# Fitting a nanobody to a strand and loop of Gar1

A surface that mixes greasy side chains with charged ones poses an awkward problem: a binder has to cover the first kind without stranding the second away from water. The site on Gar1, an H/ACA RNA-protein complex protein from Fervidicoccus fontis, is of this sort, with a strand of valine, leucines and lysines near a loop that carries a phenylalanine between opposite charges. All structures and outcomes here were computed, by comparing predicted interfaces, and none was measured.

Target: MVKVLLKKLGVIEKVATNNLLLVKITDSKNIPNIGNRVLLPDFRGFGKVMDVIGNVNNPYAVIKPFKKEEDLSKYIGQVLLVDERTFTSRKKK

Starting nanobody: QVQLVESGGGLVQAGGSLRLSCAASGRTSGIIWSGWFRQAPGKEREFVAVVSRSGRSIDYAHSVKGRFTISRDNAKNTVYLQMNSLKPEDTAVYYCAVLVDLNDNYLELYWGQGTQVTVSS

Modelled complex:
Amino acid sequence: MVKVLLKKLGVIEKVATNNLLLVKITDSKNIPNIGNRVLLPDFRGFGKVMDVIGNVNNPYAVIKPFKKEEDLSKYIGQVLLVDERTFTSRKKK
Amino acid sequence: QVQLVESGGGLVQAGGSLRLSCAASGRTSGIIWSGWFRQAPGKEREFVAVVSRSGRSIDYAHSVKGRFTISRDNAKNTVYLQMNSLKPEDTAVYYCAVLVDLNDNYLELYWGQGTQVTVSS
């Protein structure tokens, strides 16, 4: 039996320009690192965190999907997940 | 903890059918998504089908739409993959997976051991 711990990043709230999505971060005290990989509920890699924006109480992750798609609106309302093994502190010292 | 047991794999001729089963046991009340993935030798594991706990959300890989059907029996905590019109390119190890809601911040992803499907021409 193989078990993998996944962290809930948040809900996809808005489609942005340039093939990007805005995700409302569920746990504002646990901000993902830029470059963290994210998954859809179908357990596959979906994309990566490009930036974190907004204020300390209402942060948003800017997500770039790996696959370019013409209509990203179908993802609005879905929860994105972060692999716990890749959800780590910044590498900077 | 959740345990997964896949069954139903085997050798079948092209055009044939197989039905895979994935029986879940243990703390199954937290399962929110169940799905099937497959991995051919030398390739990455790929998505095949997924179904939500309610059964209202279902999705398929493009390569299997119209040929495969995912379904679930909540009383038996079992998820099925009915595979029709099988092709040699469907040859792979098929893995059951479940996503379990653990708490407000985390989920757990469980994988089964896999069952071999071989489609001969």

Numbering runs sequentially along each chain, without an antibody scheme. In the starting model, the binder's CDR3 paired backbone to backbone with Gar1's strand at V4, L6 and K8, while CDR1 and the framework met Gar1's P41 to R44 loop. Each candidate was built on the best design up to that point, the baseline, and compared with it. Swaps always name binder residues.

## N105D

N105, in CDR3, made a backbone hydrogen bond with Gar1's K8. Of the two, the baseline and the N105D variant, neither was predicted to be the better binder, so the baseline stayed. D105 kept that bond, which does not need a particular side chain. Despite the nearby lysines, its new charge found no salt bridge.

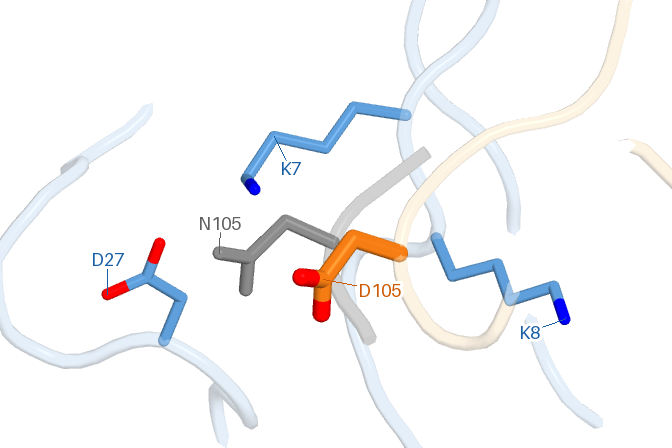
N105D near Gar1's K7, K8 and D27, with the old side chain gray, the new one orange and target residues blue. Throughout, dashed lines are the polar contacts of just the one model drawn; the description keeps to bonds found in a majority of the models.

## D104F

D104 only grazed Gar1's K8. D104F rendered the binder neither more nor less potent in the model and was not kept. The phenylalanine reached Gar1's T26, but a ring against a small polar residue at the rim probably buried too little to matter.

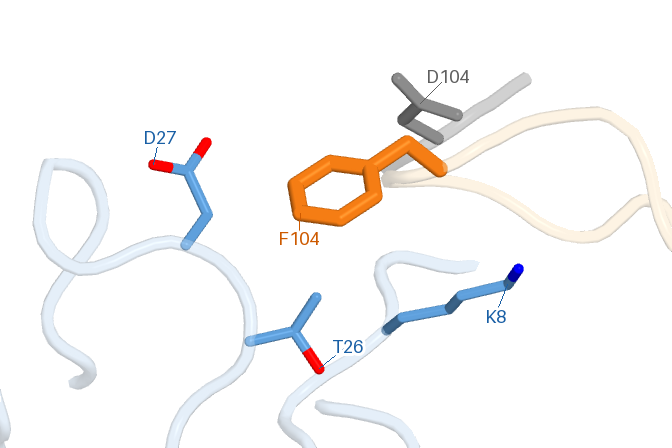
D104F with Gar1's K8, T26 and D27.

## W33F/S57K

W33, in CDR1, rested on Gar1's P41, while S57, in CDR2, had no lasting contact. The binder bearing W33F/S57K was predicted to stick better than the baseline, and replaced it. F33 touched Gar1's P41, D42 and F43, and the binder's V50 and D59 gained contact with F43 and R44, respectively. The smaller ring may have let the loop settle closer. K57 made no steady contact, though the pairing leaves its share unknown.

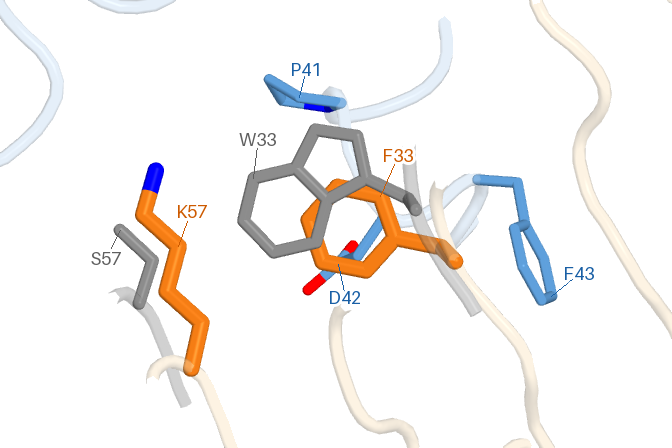
W33F/S57K with Gar1's P41, D42 and F43.

## S34L/L107F

S34 brushed Gar1's F43. L107, in CDR3, bonded to the backbone of Gar1's L6 and lay against K8 and L81. Neither the baseline nor this variant came out as the better predicted binder, and the swaps were dropped. L34 stayed marginal, while F107 kept the backbone bond and L81 but left K8. The binder's D101 also lost its salt bridge to K8, and N103 its hydrogen bond, so these links may have been dispensable or offset by the ring.

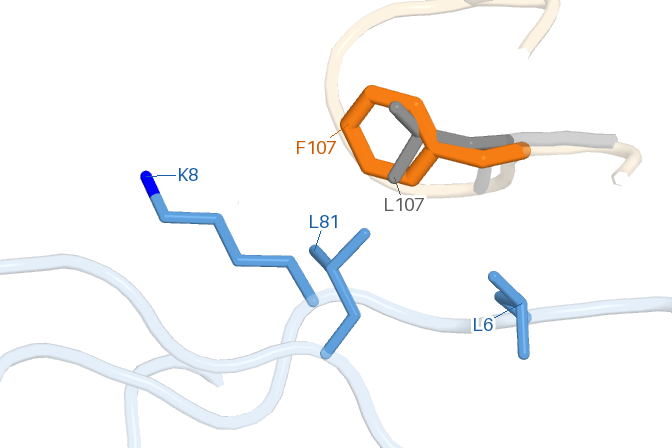
L107F with Gar1's L6, K8 and L81.

## S34W/Y106L

S34 again had only its glancing contact with F43, whereas Y106 lay across Gar1's L5 and K7. S34W/Y106L made the binder less potent in the prediction and was set aside. L106 held K7 but lost L5, and even tryptophan at 34 hardly reached F43. A leucine probably covered less of the strand than the flat tyrosine ring, although the bulk at 34 could also have been costly.

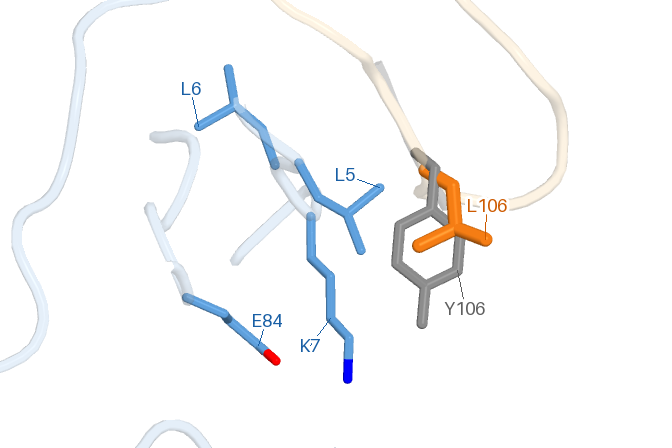
Y106L with Gar1's L5, L6, K7 and E84.

## E108H

E108 lay along Gar1's K3 and formed a salt bridge with it. The binder bearing E108H was expected to stick worse than the baseline, which was retained. H108 hydrogen-bonded to K3 and touched L5 as well, but histidine is mostly neutral. The added contact apparently did not repay the lost charge pair.

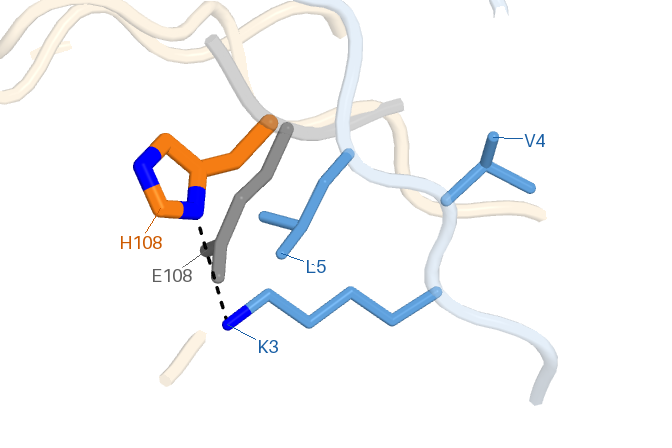
E108H with Gar1's K3, V4 and L5.

## D104P/L107F

D104 sat at the fringe of Gar1's K8, and L107 met L6, K8 and L81. Between the baseline and this variant, the better predicted binder was the baseline. F107 preserved the leucine's contacts and P104 remained peripheral, though the binder's V50 slipped off Gar1's F43. Since L107F had been tolerated alongside S34L, I suspect the proline, which may have constrained the CDR3 turn unfavorably.

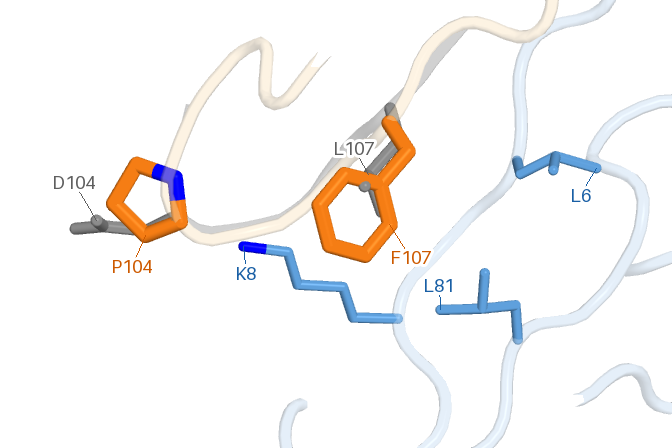
D104P/L107F with Gar1's L6, K8 and L81.

## N105L/L107F

N105 offered only its backbone bond to Gar1's K8, while L107 bonded to L6 and leaned on K8 and L81. N105L/L107F rendered the binder more potent in the model and became the baseline. Both backbone bonds survived, F107 stayed on L81, and L105 now lay against K7, although D101 and N103 let go of K8.

A lysine's stem is hydrocarbon, so leucine can cover it while leaving the charged tip in water. That plausibly explains why leucine might help where aspartate had not. Still, N105L was never tried alone, and the gain belongs to the pair.

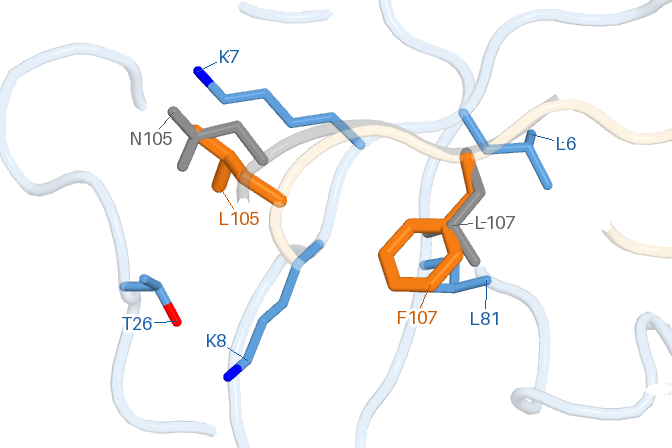
N105L/L107F with Gar1's L6, K7, K8, T26 and L81.

## L99Y/Y110F

L99, in CDR3, nestled among Gar1's P41, F43 and L81, and Y110 covered M1 and K3. The binder bearing L99Y/Y110F was predicted to stick far worse, leaving the baseline in place. F110 kept the tyrosine's contacts. Y99, however, gave up P41 and L81 and hydrogen-bonded to the backbone of D42, while the binder's F33 and A97 lost F43. The longer, polar ring probably disrupted the cluster around F43, and the return of the D101 and N103 links to K8 did not rescue the design.

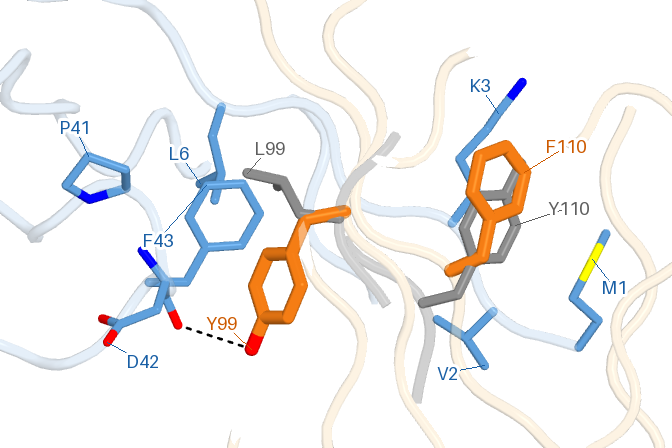
L99Y/Y110F with Gar1's M1, V2, K3, L6, P41, D42 and F43.

## L99V/Y106R

L99 bridged Gar1's P41, F43 and L81, and in this baseline Y106 touched E84 as well as L5 and K7. Of the two designs, the baseline was again the better predicted binder. V99 reached only F43, suggesting an underfilled hollow. R106 formed a salt bridge with E84, but left L5 and brought its positive charge close to K7. Either swap could account for the loss.

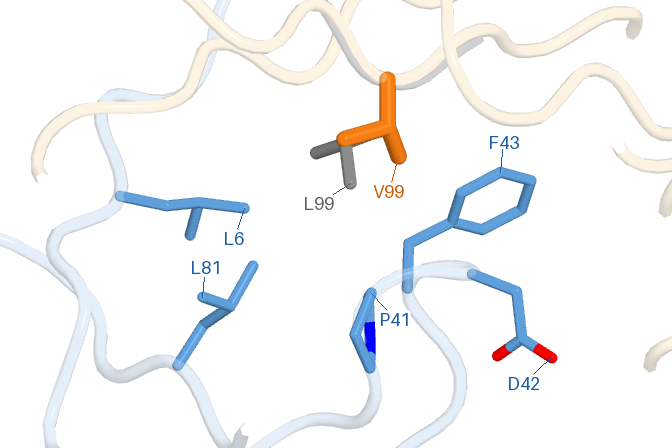
L99V with Gar1's L6, P41, D42, F43 and L81.

## L99F/Y106E

Here too L99 started among Gar1's P41, F43 and L81, and Y106 against L5, K7 and E84. L99F/Y106E rendered the binder far less potent in the model and was discarded. F99 kept the leucine's partners and added L6, whereas E106 scarcely met the strand and formed no salt bridge with K7. Losing the tyrosine's cover is the visible cost, though the larger ring at 99 may also have crowded its neighbors.

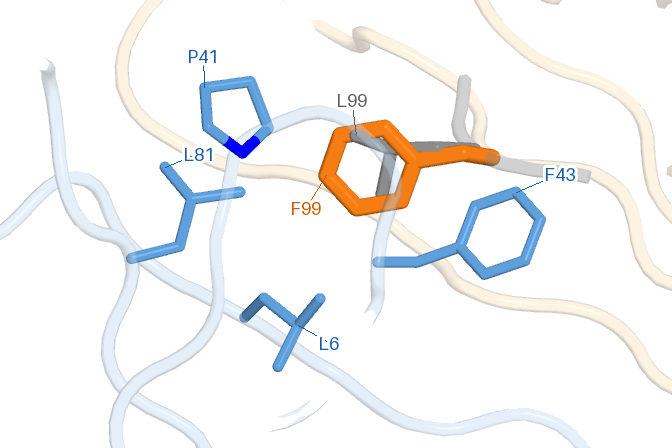
L99F with Gar1's L6, P41, F43 and L81.

## D59N/L102V

D59, in CDR2, formed a salt bridge with Gar1's R44, and L102 just skimmed L5. The binder bearing D59N/L102V was expected to stick worse than the baseline and was not kept. N59 still touched R44 and hydrogen-bonded to the backbone of D42, but the charge pair was gone, and V102 had no steady partner. The binder's F33 and A97 also came off F43, so removing the charge may have shifted how the whole loop was held.

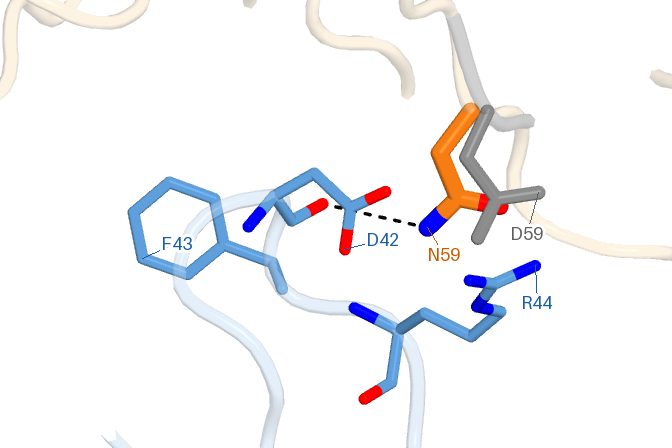
D59N with Gar1's D42, F43 and R44, the old binder laid onto the new pose.

## L109Q

L109 made a backbone hydrogen bond with Gar1's V4 and touched F43. Of the baseline and the L109Q variant, the better predicted binder was the variant, which was carried forward. Q109 kept those contacts and also lay against L6. No new hydrogen bond appeared, so the contacts explain the gain only partly. A slim, flexible side chain may fit between strand and loop more easily than a branched one.

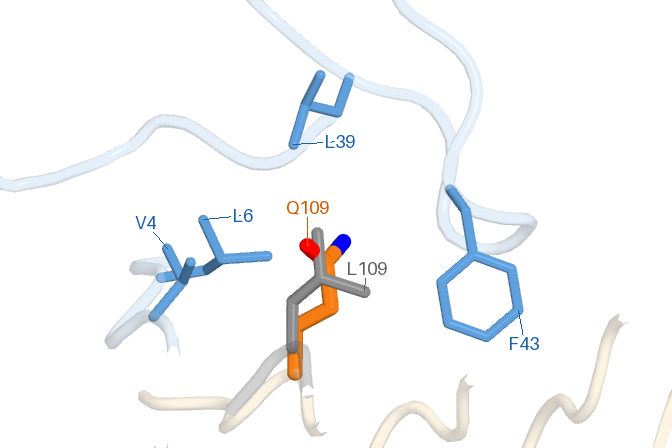
L109Q with Gar1's V4, L6, L39 and F43.

## V50R

V50, in CDR2, sat against Gar1's D42 and F43. V50R made the binder far less potent in the prediction, and the baseline stood. R50 gained a salt bridge and a hydrogen bond to D42, but lost F43 and came close to the like-charged R44. The binder's D59 also ended up near D42, another acid. The attractive pair was probably outweighed by these repulsions and the lost hydrophobic contact.

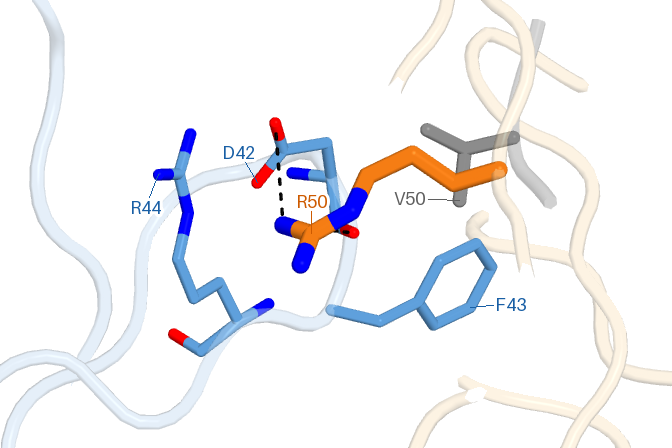
V50R with Gar1's D42, F43 and R44.

## D59E/Q109Y

D59 paired with Gar1's R44, while Q109 bonded to V4 and touched L6 and F43. The binder bearing D59E/Q109Y was predicted to stick far worse and was dropped. E59 still touched R44 but, despite its charge, made no salt bridge, suggesting that reach matters too. Y109 kept the glutamine's contacts and added side-chain contact with V4, yet may have been too bulky. The two effects could not be separated.

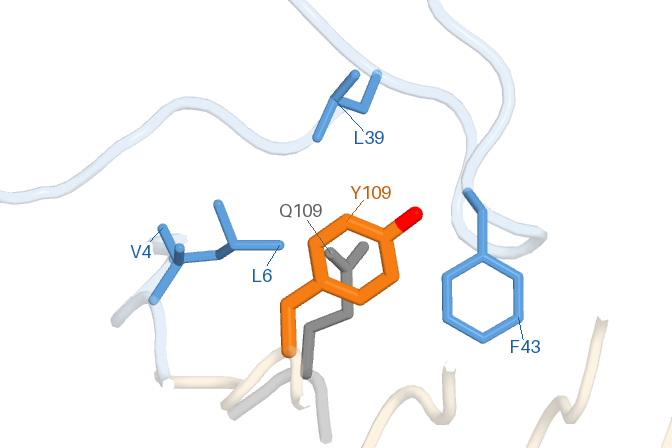
Q109Y with Gar1's V4, L6, L39 and F43.

## V98I/L99I

V98 was at the edge of Gar1's F43, and L99 spanned P41, F43 and L81. Here the baseline was by far the better predicted binder, and it was retained. I98 stayed marginal, I99 lost L81, and the binder's L105 came off K7. Isoleucine matches leucine in size but branches nearer the backbone, so shape may have been the trouble. Every replacement of L99 had fared badly, though always with a second swap.

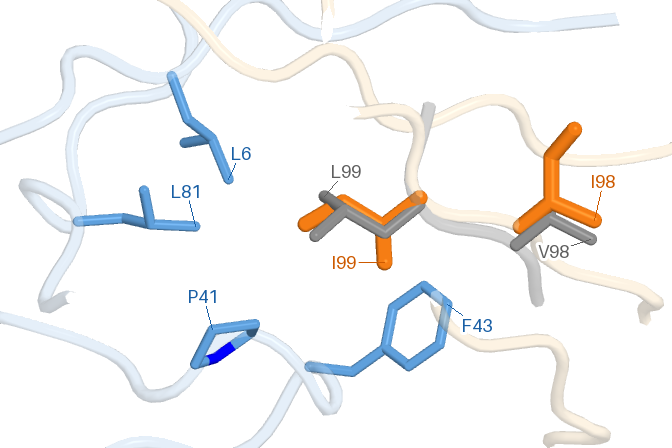
V98I/L99I with Gar1's L6, P41, F43 and L81.

## Y110W

In this baseline Y110 rested on Gar1's M1 and V2. Y110W left the binder neither more nor less potent in the model and was not adopted. W110 kept M1 and exchanged V2 for K3. The open end of the chain seemed to accommodate either ring without rewarding the larger.

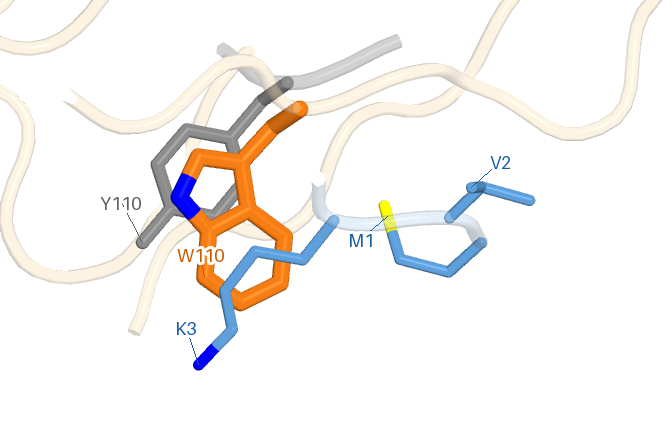
Y110W with Gar1's M1, V2 and K3.

## The resulting design

The best design carried W33F/S57K, N105L/L107F and L109Q. It was predicted to bind far better than the starting nanobody, with a confidently modelled interface.

Final nanobody: QVQLVESGGGLVQAGGSLRLSCAASGRTSGIIFSGWFRQAPGKEREFVAVVSRSGRKIDYAHSVKGRFTISRDNAKNTVYLQMNSLKPEDTAVYYCAVLVDLNDLYFEQYWGQGTQVTVSS

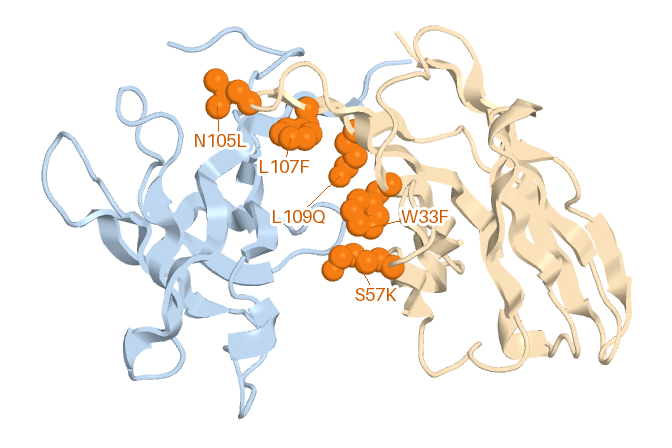
The whole final complex, with Gar1 pale blue, the binder pale orange and side chains that differ from the start as orange spheres.

## What Gar1 wants from a binder

Along Gar1's strand, the predictions favored backbone pairing from binder positions 105, 107 and 109 to K8, L6 and V4. The preferred side chains were leucine at 105 over K7, together with phenylalanine at 107 against L81, tyrosine at 106 across L5 and K7, and glutamine at 109. Glutamate was preferred to histidine at 108, although its salt bridge to K3 was not a steady feature of the final model. Tyrosine or tryptophan served at 110.

At Gar1's loop, they favored a close-fitting hydrophobic collar around F43, made of the binder's F33, F37, V50, A97 and L99, with D59 pairing with R44 beside it. Several of these preferences rest on paired swaps and remain tentative.

The predictions argued against arginine at 50, and more cautiously against reshaping L99, removing the ring at 106, altering D59, or placing proline at 104 or tyrosine at 109. Extra bulk at 34 or 104 brought no evident gain, and new salt bridges did not pay when they displaced hydrophobic contact and brought like charges together.